Engineer: The target is a universal stress protein from Roseibium: MITKILVALDIADEASSEHLLKTASDLSKLHSAELHALMVVPTYRMPLVGSYFEPKDEEAMLRRAKEAFLSFLQDKAPEEQQVKGHIAHGTIYDEINRVAESLGCQLIVLGAHRPELSDYLLGPNAARVVRHARQSVYVVRDDTE

The starting minibinder is: GAILIMKLGDRYILLEFESADLDKKVIVKMKFGKLDEEKFKFKPESEKVLEFKNFKEFIKFFEKLNKAIEEIEKKQ

Co-folded model of the target and the binder:
Amino acid sequence: MITKILVALDIADEASSEHLLKTASDLSKLHSAELHALMVVPTYRMPLVGSYFEPKDEEAMLRRAKEAFLSFLQDKAPEEQQVKGHIAHGTIYDEINRVAESLGCQLIVLGAHRPELSDYLLGPNAARVVRHARQSVYVVRDDTE
Amino acid sequence: GAILIMKLGDRYILLEFESADLDKKVIVKMKFGKLDEEKFKFKPESEKVLEFKNFKEFIKFFEKLNKAIEEIEKKQ
């Protein structure tokens, strides 16, 4: 039984994220499930040029990312859809799996960025989510509309 | 389109949808096979076309399938 759905969004691609959010909202309504939206900020790795990167700068970046994400959800989520927003920082596929498990989601909704593939090439993040998830994974491919 | 992916041991079930109109007939190509994680490619071993009156009827099938998978994994 599906009671919680996690949709992973990358708001740098607003059109794709809006489509994915709408798809996840439709699934949420069909299952009468809570809809949770996650954006993962990738782990920042700098070439070592001294150790001058401060936790304060990282916190500010994450706070701004969260503000942008919540604003996106408020603007783009379907009018009657409640969406719980989450931010994580780390390896994209690891954080998706970790958050889905932590929240007790049964379904993970992802986008795919490889159109025109006959062999179901999932991309590295989607494939790694699928491999390690105990949850079902719903991959939304490109729409040609 | 969209693909619903479910894990079954070292293999996967892919449910590929032709269209996402929730109020109309849903045609699903159900594929079973392995995922090549290094190439991120699915290698189908078998497939079958299923048809549902609407997406709600598909959800009933999906719930039964998911429960069956859980029971198989608990016996392992």

Analyst: Every structure and binding outcome here is computed, not measured.

Engineer: Is the binder's lysine 31 to methionine mutant predicted to bind worse than the start?

Analyst: No, they're comparable. Lys31, on the third strand, hydrogen-bonds to and rests against target Tyr120. Methionine makes no lasting contact, so that interaction seems dispensable. The start remains the parent.

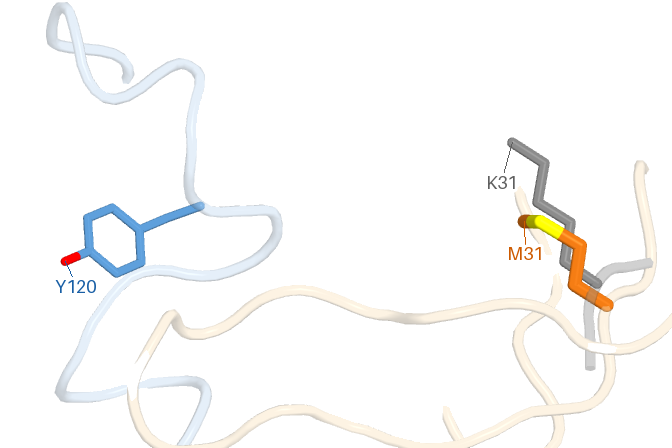
Lysine 31 to methionine near target Tyr120, with the old side chain gray, the new one orange and target residues blue. In every panel, a dashed line is a polar contact in that particular model; a bond that most other predictions lack is treated as absent in the text.

Engineer: Tag isoleucine 5 to tryptophan, glutamate 37 to tryptophan and lysine 41 to tyrosine together: better, worse or tie?

Analyst: Far worse, in the prediction. Binder Ile5, on the first strand, pairs its backbone with target Val137 and packs against Leu122 and Val130. The binder's loop residue Glu37 and fourth-strand Lys41 meet target Arg131 and Asp119. The mutant can't be placed reliably. Crowding by the rings is plausible, but no single change can be blamed.

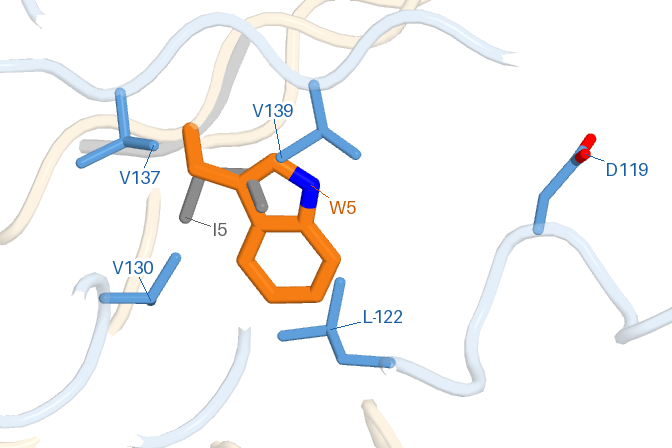
Isoleucine 5 to tryptophan, with target Leu122, Val130 and Val137.

Engineer: With lysine 7 to leucine, is binding tightened or loosened?

Analyst: Loosened, the prediction says. First-strand Lys7 hydrogen-bonds to the backbone of target Arg131. Leucine's side chain cannot donate that bond and only grazes target Ala133 and Arg134, which probably explains the loss.

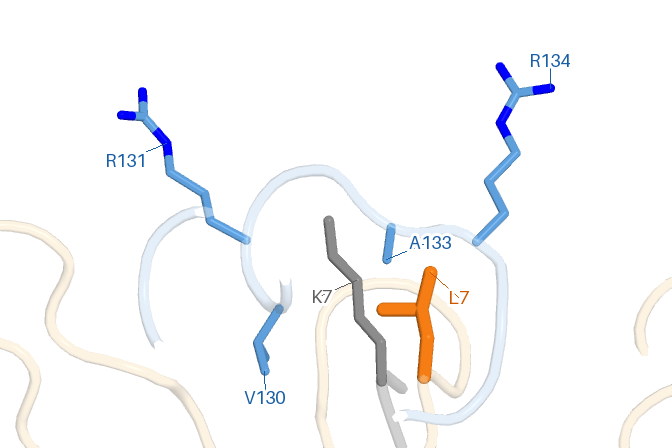
Lysine 7 to leucine, with target Arg131, Ala133 and Arg134.

Engineer: Would alanine 2 to asparagine tighten or loosen the grip?

Analyst: It's predicted to tighten it. Ala2, early in the first strand, touches only target Tyr138. Asparagine keeps that contact, reaches target Val140, and hydrogen-bonds to Tyr138 and the Arg141 backbone. Its amide seems well suited to these polar partners. This becomes the parent.

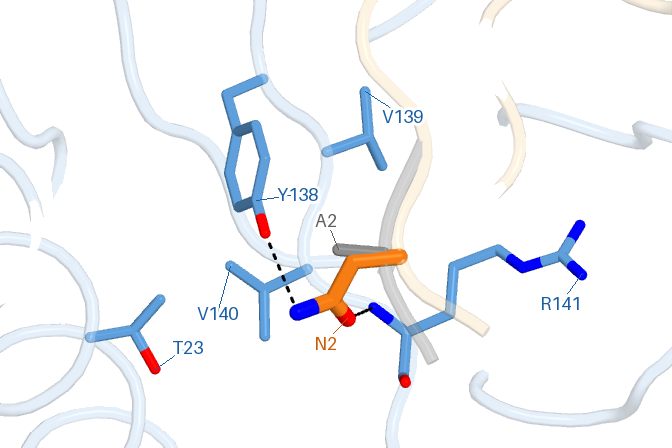
Alanine 2 to asparagine, with target Tyr138, Val140 and Arg141.

Engineer: Explain what phenylalanine 40 to isoleucine does to binding.

Analyst: It leaves predicted binding about unchanged. Fourth-strand Phe40 pairs its backbone with target Leu122 and covers Gly123, Pro124, Ala127 and Arg128. Isoleucine keeps only Ala127, so the ring's wider coverage appears optional. The parent stays.

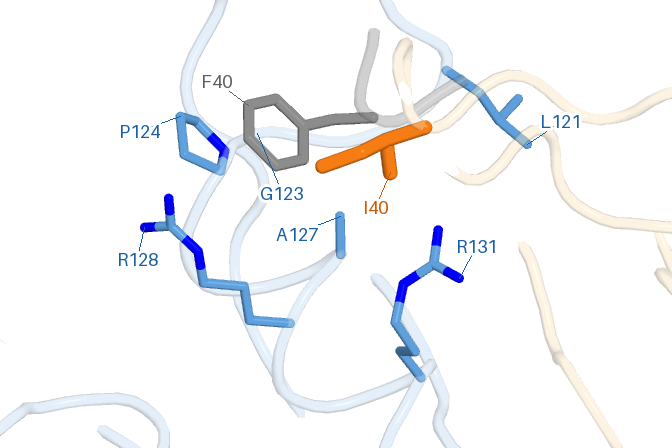
Phenylalanine 40 to isoleucine, with target Pro124, Ala127 and Arg128.

Engineer: Does isoleucine 3 to leucine weaken or strengthen the association?

Analyst: It strengthens it, as modelled. Both residues pair the first strand's backbone with target Val139, but side-chain packing shifts from Val139 to target Tyr120 and Arg141. Leucine branches farther from the backbone, which may fit this spot better. It joins Asn2 in the new parent.

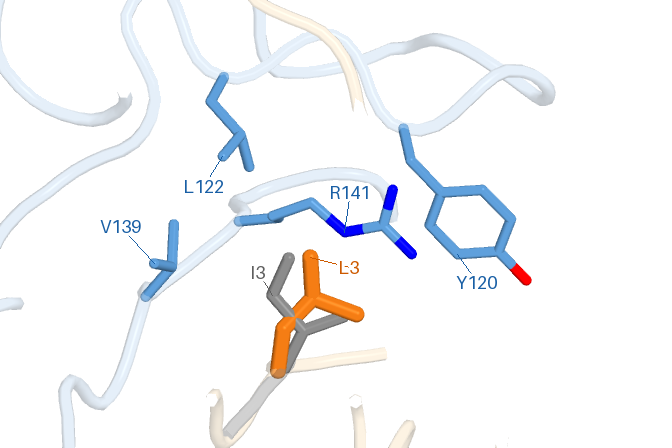
Isoleucine 3 to leucine, with target Tyr120, Val139 and Arg141.

Engineer: Is a mutant with leucine 4 to lysine, phenylalanine 17 to tyrosine and lysine 41 to arginine worse than the parent?

Analyst: Yes, predicted far worse. The binder's Leu4 and second-strand Phe17 both lie against target Tyr138, while its Lys41 touches target Leu121. No dependable pose emerges. Adding charge and polarity around Tyr138 could be costly, though the changes aren't separated.

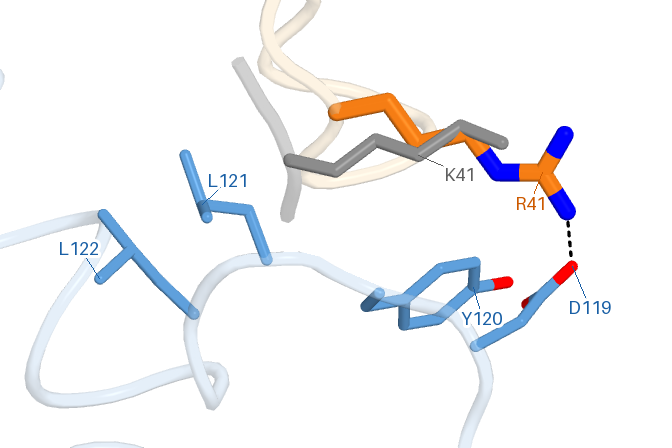
Lysine 41 to arginine, with target Asp119, Tyr120 and Leu121.

Engineer: Better, worse or tie for glutamate 37 to methionine?

Analyst: A predicted tie, so the parent stands. Methionine gives up the loop's salt bridge with target Arg131 but still lies against that residue. The charge pairing apparently adds little, as is common near solvent.

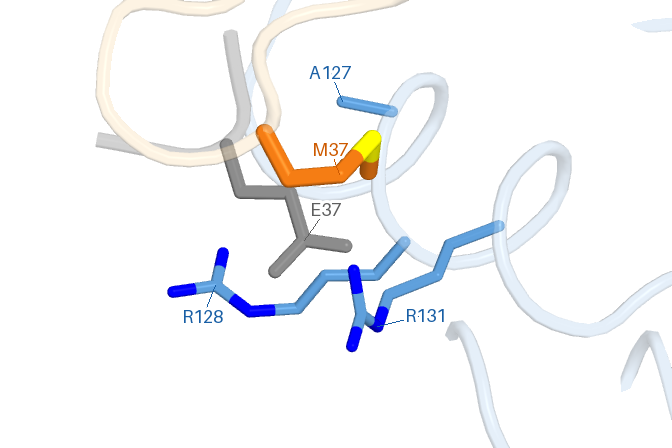
Glutamate 37 to methionine, with target Ala127 and Arg131.

Engineer: With isoleucine 5 to asparagine, lysine 31 to leucine and lysine 41 to tyrosine, is binding tightened or loosened?

Analyst: Greatly loosened, by the prediction. The parent has these residues against target Leu122 and Val130, Tyr120, and Leu121, respectively; the mutant has no trustworthy placement. Binder position 31 tolerates methionine, so suspicion falls more on a polar residue at the greasy position 5 site, or on Tyr41.

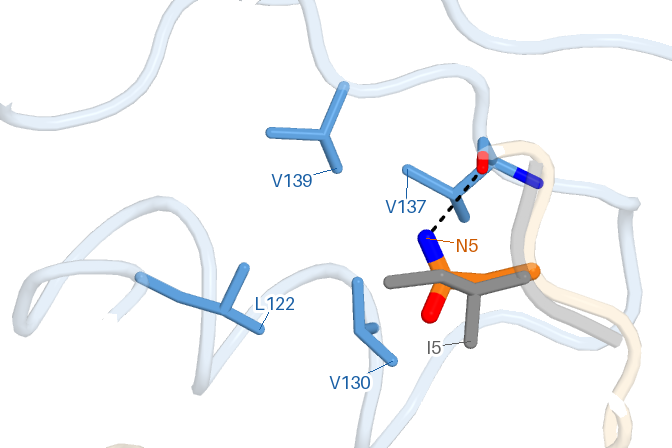
Isoleucine 5 to asparagine, with target Leu122, Val130 and Val137.

Engineer: Would asparagine 2 to alanine tighten or loosen the grip?

Analyst: Loosen it, as computed. Alanine retains packing on target Tyr138 but loses Val140 and the hydrogen bonds to Tyr138 and the Arg141 backbone. This reversal supports the amide's value, and Asn2 stays.

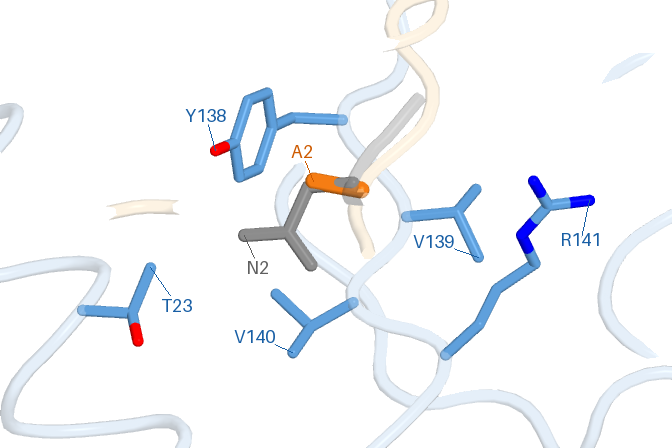
Asparagine 2 to alanine, with target Tyr138, Val140 and Arg141.

Engineer: What do glutamate 16 to aspartate, lysine 41 to proline and phenylalanine 55 to arginine do to binding?

Analyst: They leave it much the same in the prediction. On the binder's second strand, Asp16 keeps the salt bridge to target Arg141 but no longer reaches Tyr120. Binder Pro41 only brushes target Leu121 and nearby loop residues. In the binder's helix, Arg55 keeps target Leu30 and loses Leu27. The lost contacts look expendable together, and the parent is retained.

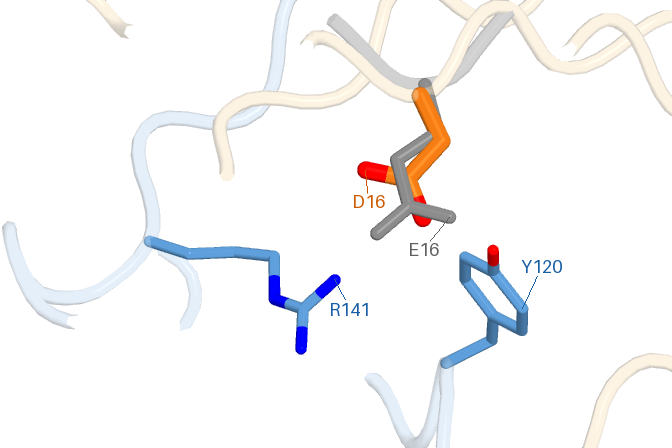
Glutamate 16 to aspartate, with target Tyr120 and Arg141.

Engineer: Do leucine 4 to glycine, leucine 22 to asparagine and phenylalanine 40 to methionine weaken or strengthen the association?

Analyst: They're predicted to weaken it greatly. Binder Gly4 hardly touches target Tyr138, loop residue Asn22 loses target Asp26 and Leu30, and Met40 packs only against target Ala127. Glycine removes a side chain and favors strands poorly, making it a plausible but unproven cause.

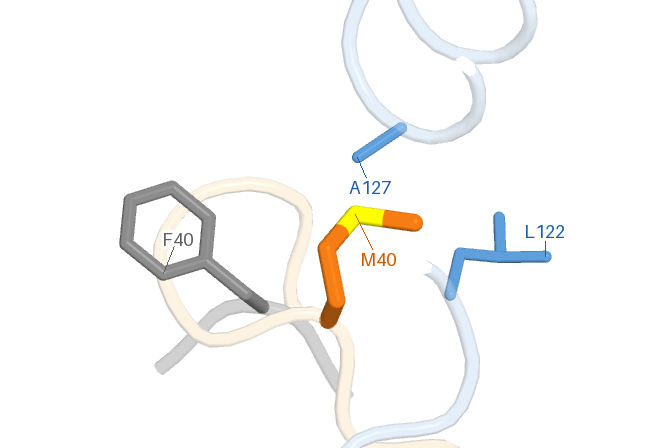
Phenylalanine 40 to methionine, with the old binder laid onto the new pose, beside target Leu122 and Ala127.

Engineer: Is the mutant with leucine 3 to histidine, isoleucine 5 to histidine and phenylalanine 40 to methionine worse than the parent?

Analyst: Yes, it's predicted worse. Both histidines keep their backbone pairing, and binder His5 gains a hydrogen bond to target Tyr120 while losing Leu122. Binder Met40 loses its backbone bonds to the target. Perhaps new hydrogen bonds don't repay burying polar rings, but the contacts don't settle it.

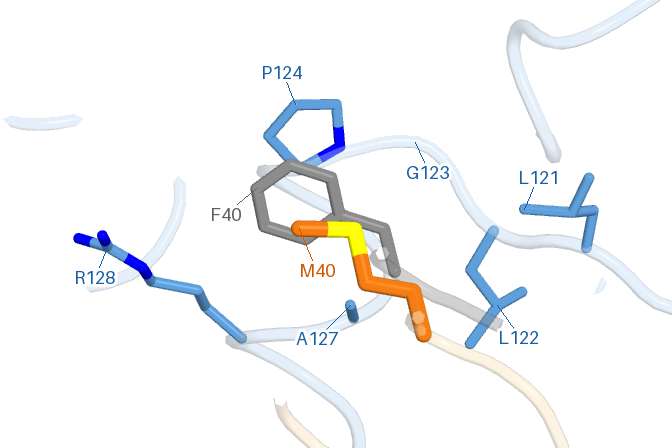
Phenylalanine 40 to methionine, with target Leu122, Pro124 and Ala127.

Engineer: How would you tag leucine 3 to alanine: better, worse or tie?

Analyst: Worse, as modelled. Backbone pairing with target Val139 survives, but a methyl group no longer reaches target Tyr120 or Arg141. The position seems to need side-chain packing as well as strand pairing.

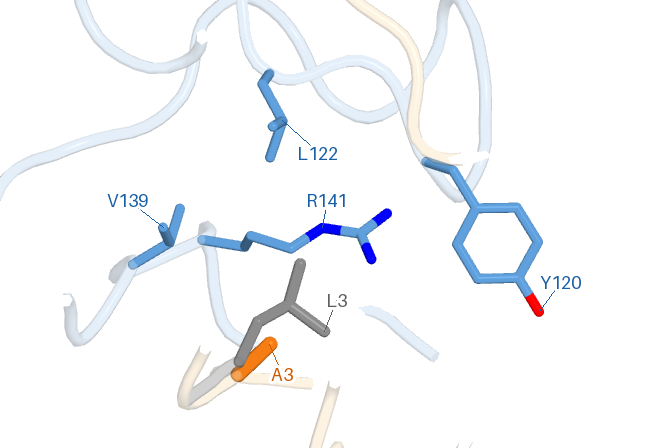
Leucine 3 to alanine, with target Tyr120, Val139 and Arg141.

Engineer: With leucine 14 to lysine, is binding tightened or loosened?

Analyst: Loosened sharply, in the prediction. Second-strand Leu14 rests on target Tyr120. Lysine instead forms a salt bridge and hydrogen bond with target Asp119, while binder Leu3 and Glu16 also lose Tyr120. The charge pair apparently cannot make up for disturbing that nonpolar cluster.

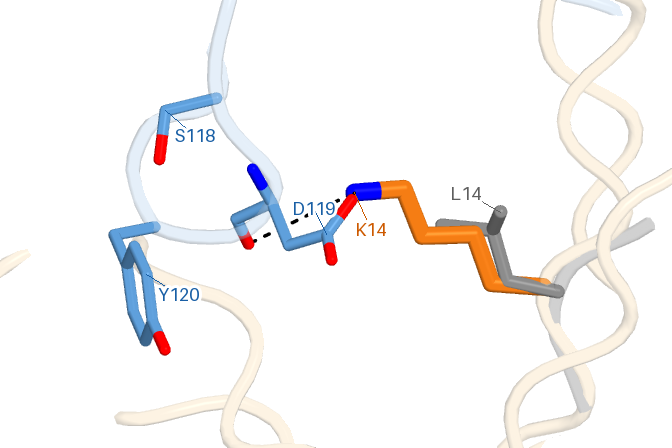
Leucine 14 to lysine, with target Asp119 and Tyr120.

Engineer: Would phenylalanine 40 to tryptophan tighten or loosen the grip?

Analyst: Neither, the prediction suggests. Tryptophan pairs its backbone with target Leu121 instead of Leu122 and Gly123, and packs only against Ala127. As with isoleucine, narrower coverage seems to cost little. Phe40 stays.

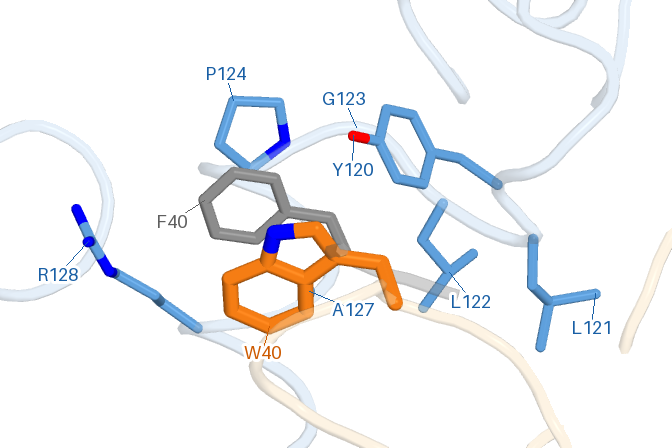
Phenylalanine 40 to tryptophan, with target Leu121, Leu122 and Ala127.

Engineer: Explain what phenylalanine 17 to methionine, leucine 35 to phenylalanine and glutamate 37 to lysine do to binding.

Analyst: They enhance predicted binding. Binder Met17 stays against target Tyr138. Third-strand Leu35 packs on target Ala127, Val130 and Arg131, whereas phenylalanine just skims Val130. Binder Lys37 trades the salt bridge for a backbone hydrogen bond to target Arg131. The binder's helix also gains contacts, Lys56 with target Leu30 and Glu63 with target His31. The local contacts don't explain the gain, and no change earns individual credit. All three enter the parent.

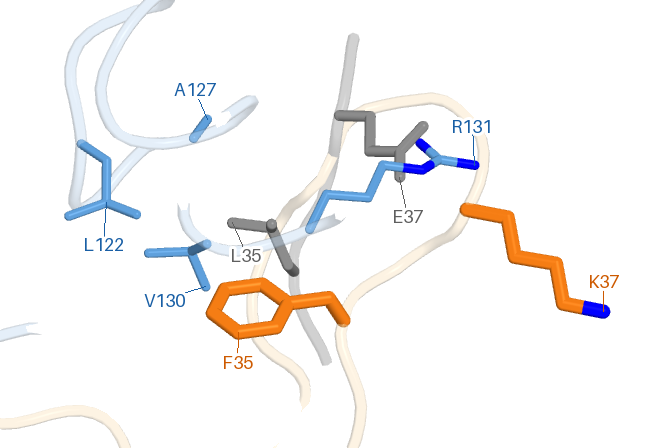
Leucine 35 to phenylalanine and glutamate 37 to lysine, with target Ala127, Val130 and Arg131.

Engineer: Do isoleucine 5 to phenylalanine, lysine 37 to glutamate and glutamate 57 to aspartate weaken or strengthen the association?

Analyst: They weaken it greatly, as computed, leaving no credible pose. Binder Glu57, in the helix, has no stable target contact, and Glu37 is accommodated in earlier parents. That points tentatively to a ring crowding Ile5's place against target Leu122 and Val130.

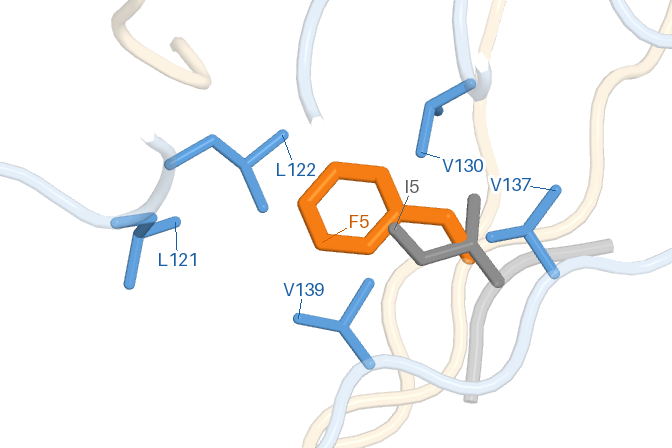
Isoleucine 5 to phenylalanine, with target Leu122, Val130 and Val137.

Engineer: Which design comes out best?

Analyst: The parent carrying Asn2, Leu3, Met17, Phe35 and Lys37, predicted to bind far better than the start: GNLLIMKLGDRYILLEMESADLDKKVIVKMKFGKFDKEKFKFKPESEKVLEFKNFKEFIKFFEKLNKAIEEIEKKQ

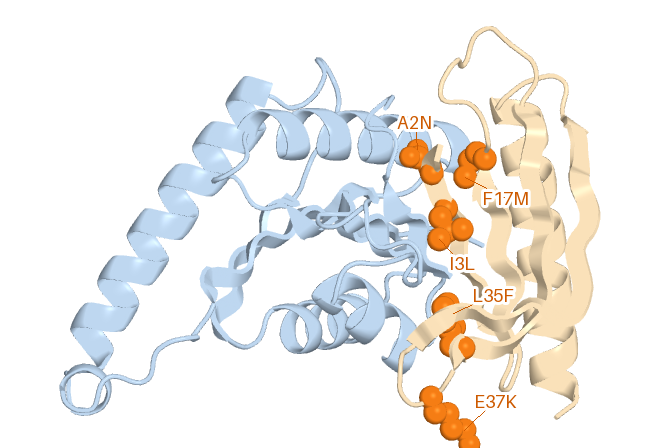
The final complex, with the target pale blue, the binder pale orange and side chains differing from the start as orange spheres.

Engineer: What does this target want from a binder?

Analyst: The predictions favor a first strand paired with target Val137 and Val139. On that strand, they prefer asparagine at position 2, bonding to target Tyr138 and the nearby backbone, and leucine at 3. Binder Leu4 against target Tyr138 and Ile5 against target Leu122 and Val130 look worth keeping: every replacement fares worse, though always alongside other changes.

Around that strand, the binder's Met17 adds nonpolar packing on target Tyr138, and its helix lays Phe55, Ile59 and Phe62 across the target patch around Leu30 and His31. Binder positions 31, 37 and 40 tolerate substitution.

The predictions argue against shrinking binder positions 2 or 3 to alanine and, less surely, against polar or bulky residues at 5. They also disfavor leucine at 7 and lysine at 14, although those changes come before the final design, where neither position keeps a steady contact. A new salt bridge appears to be a poor trade when it displaces nonpolar packing.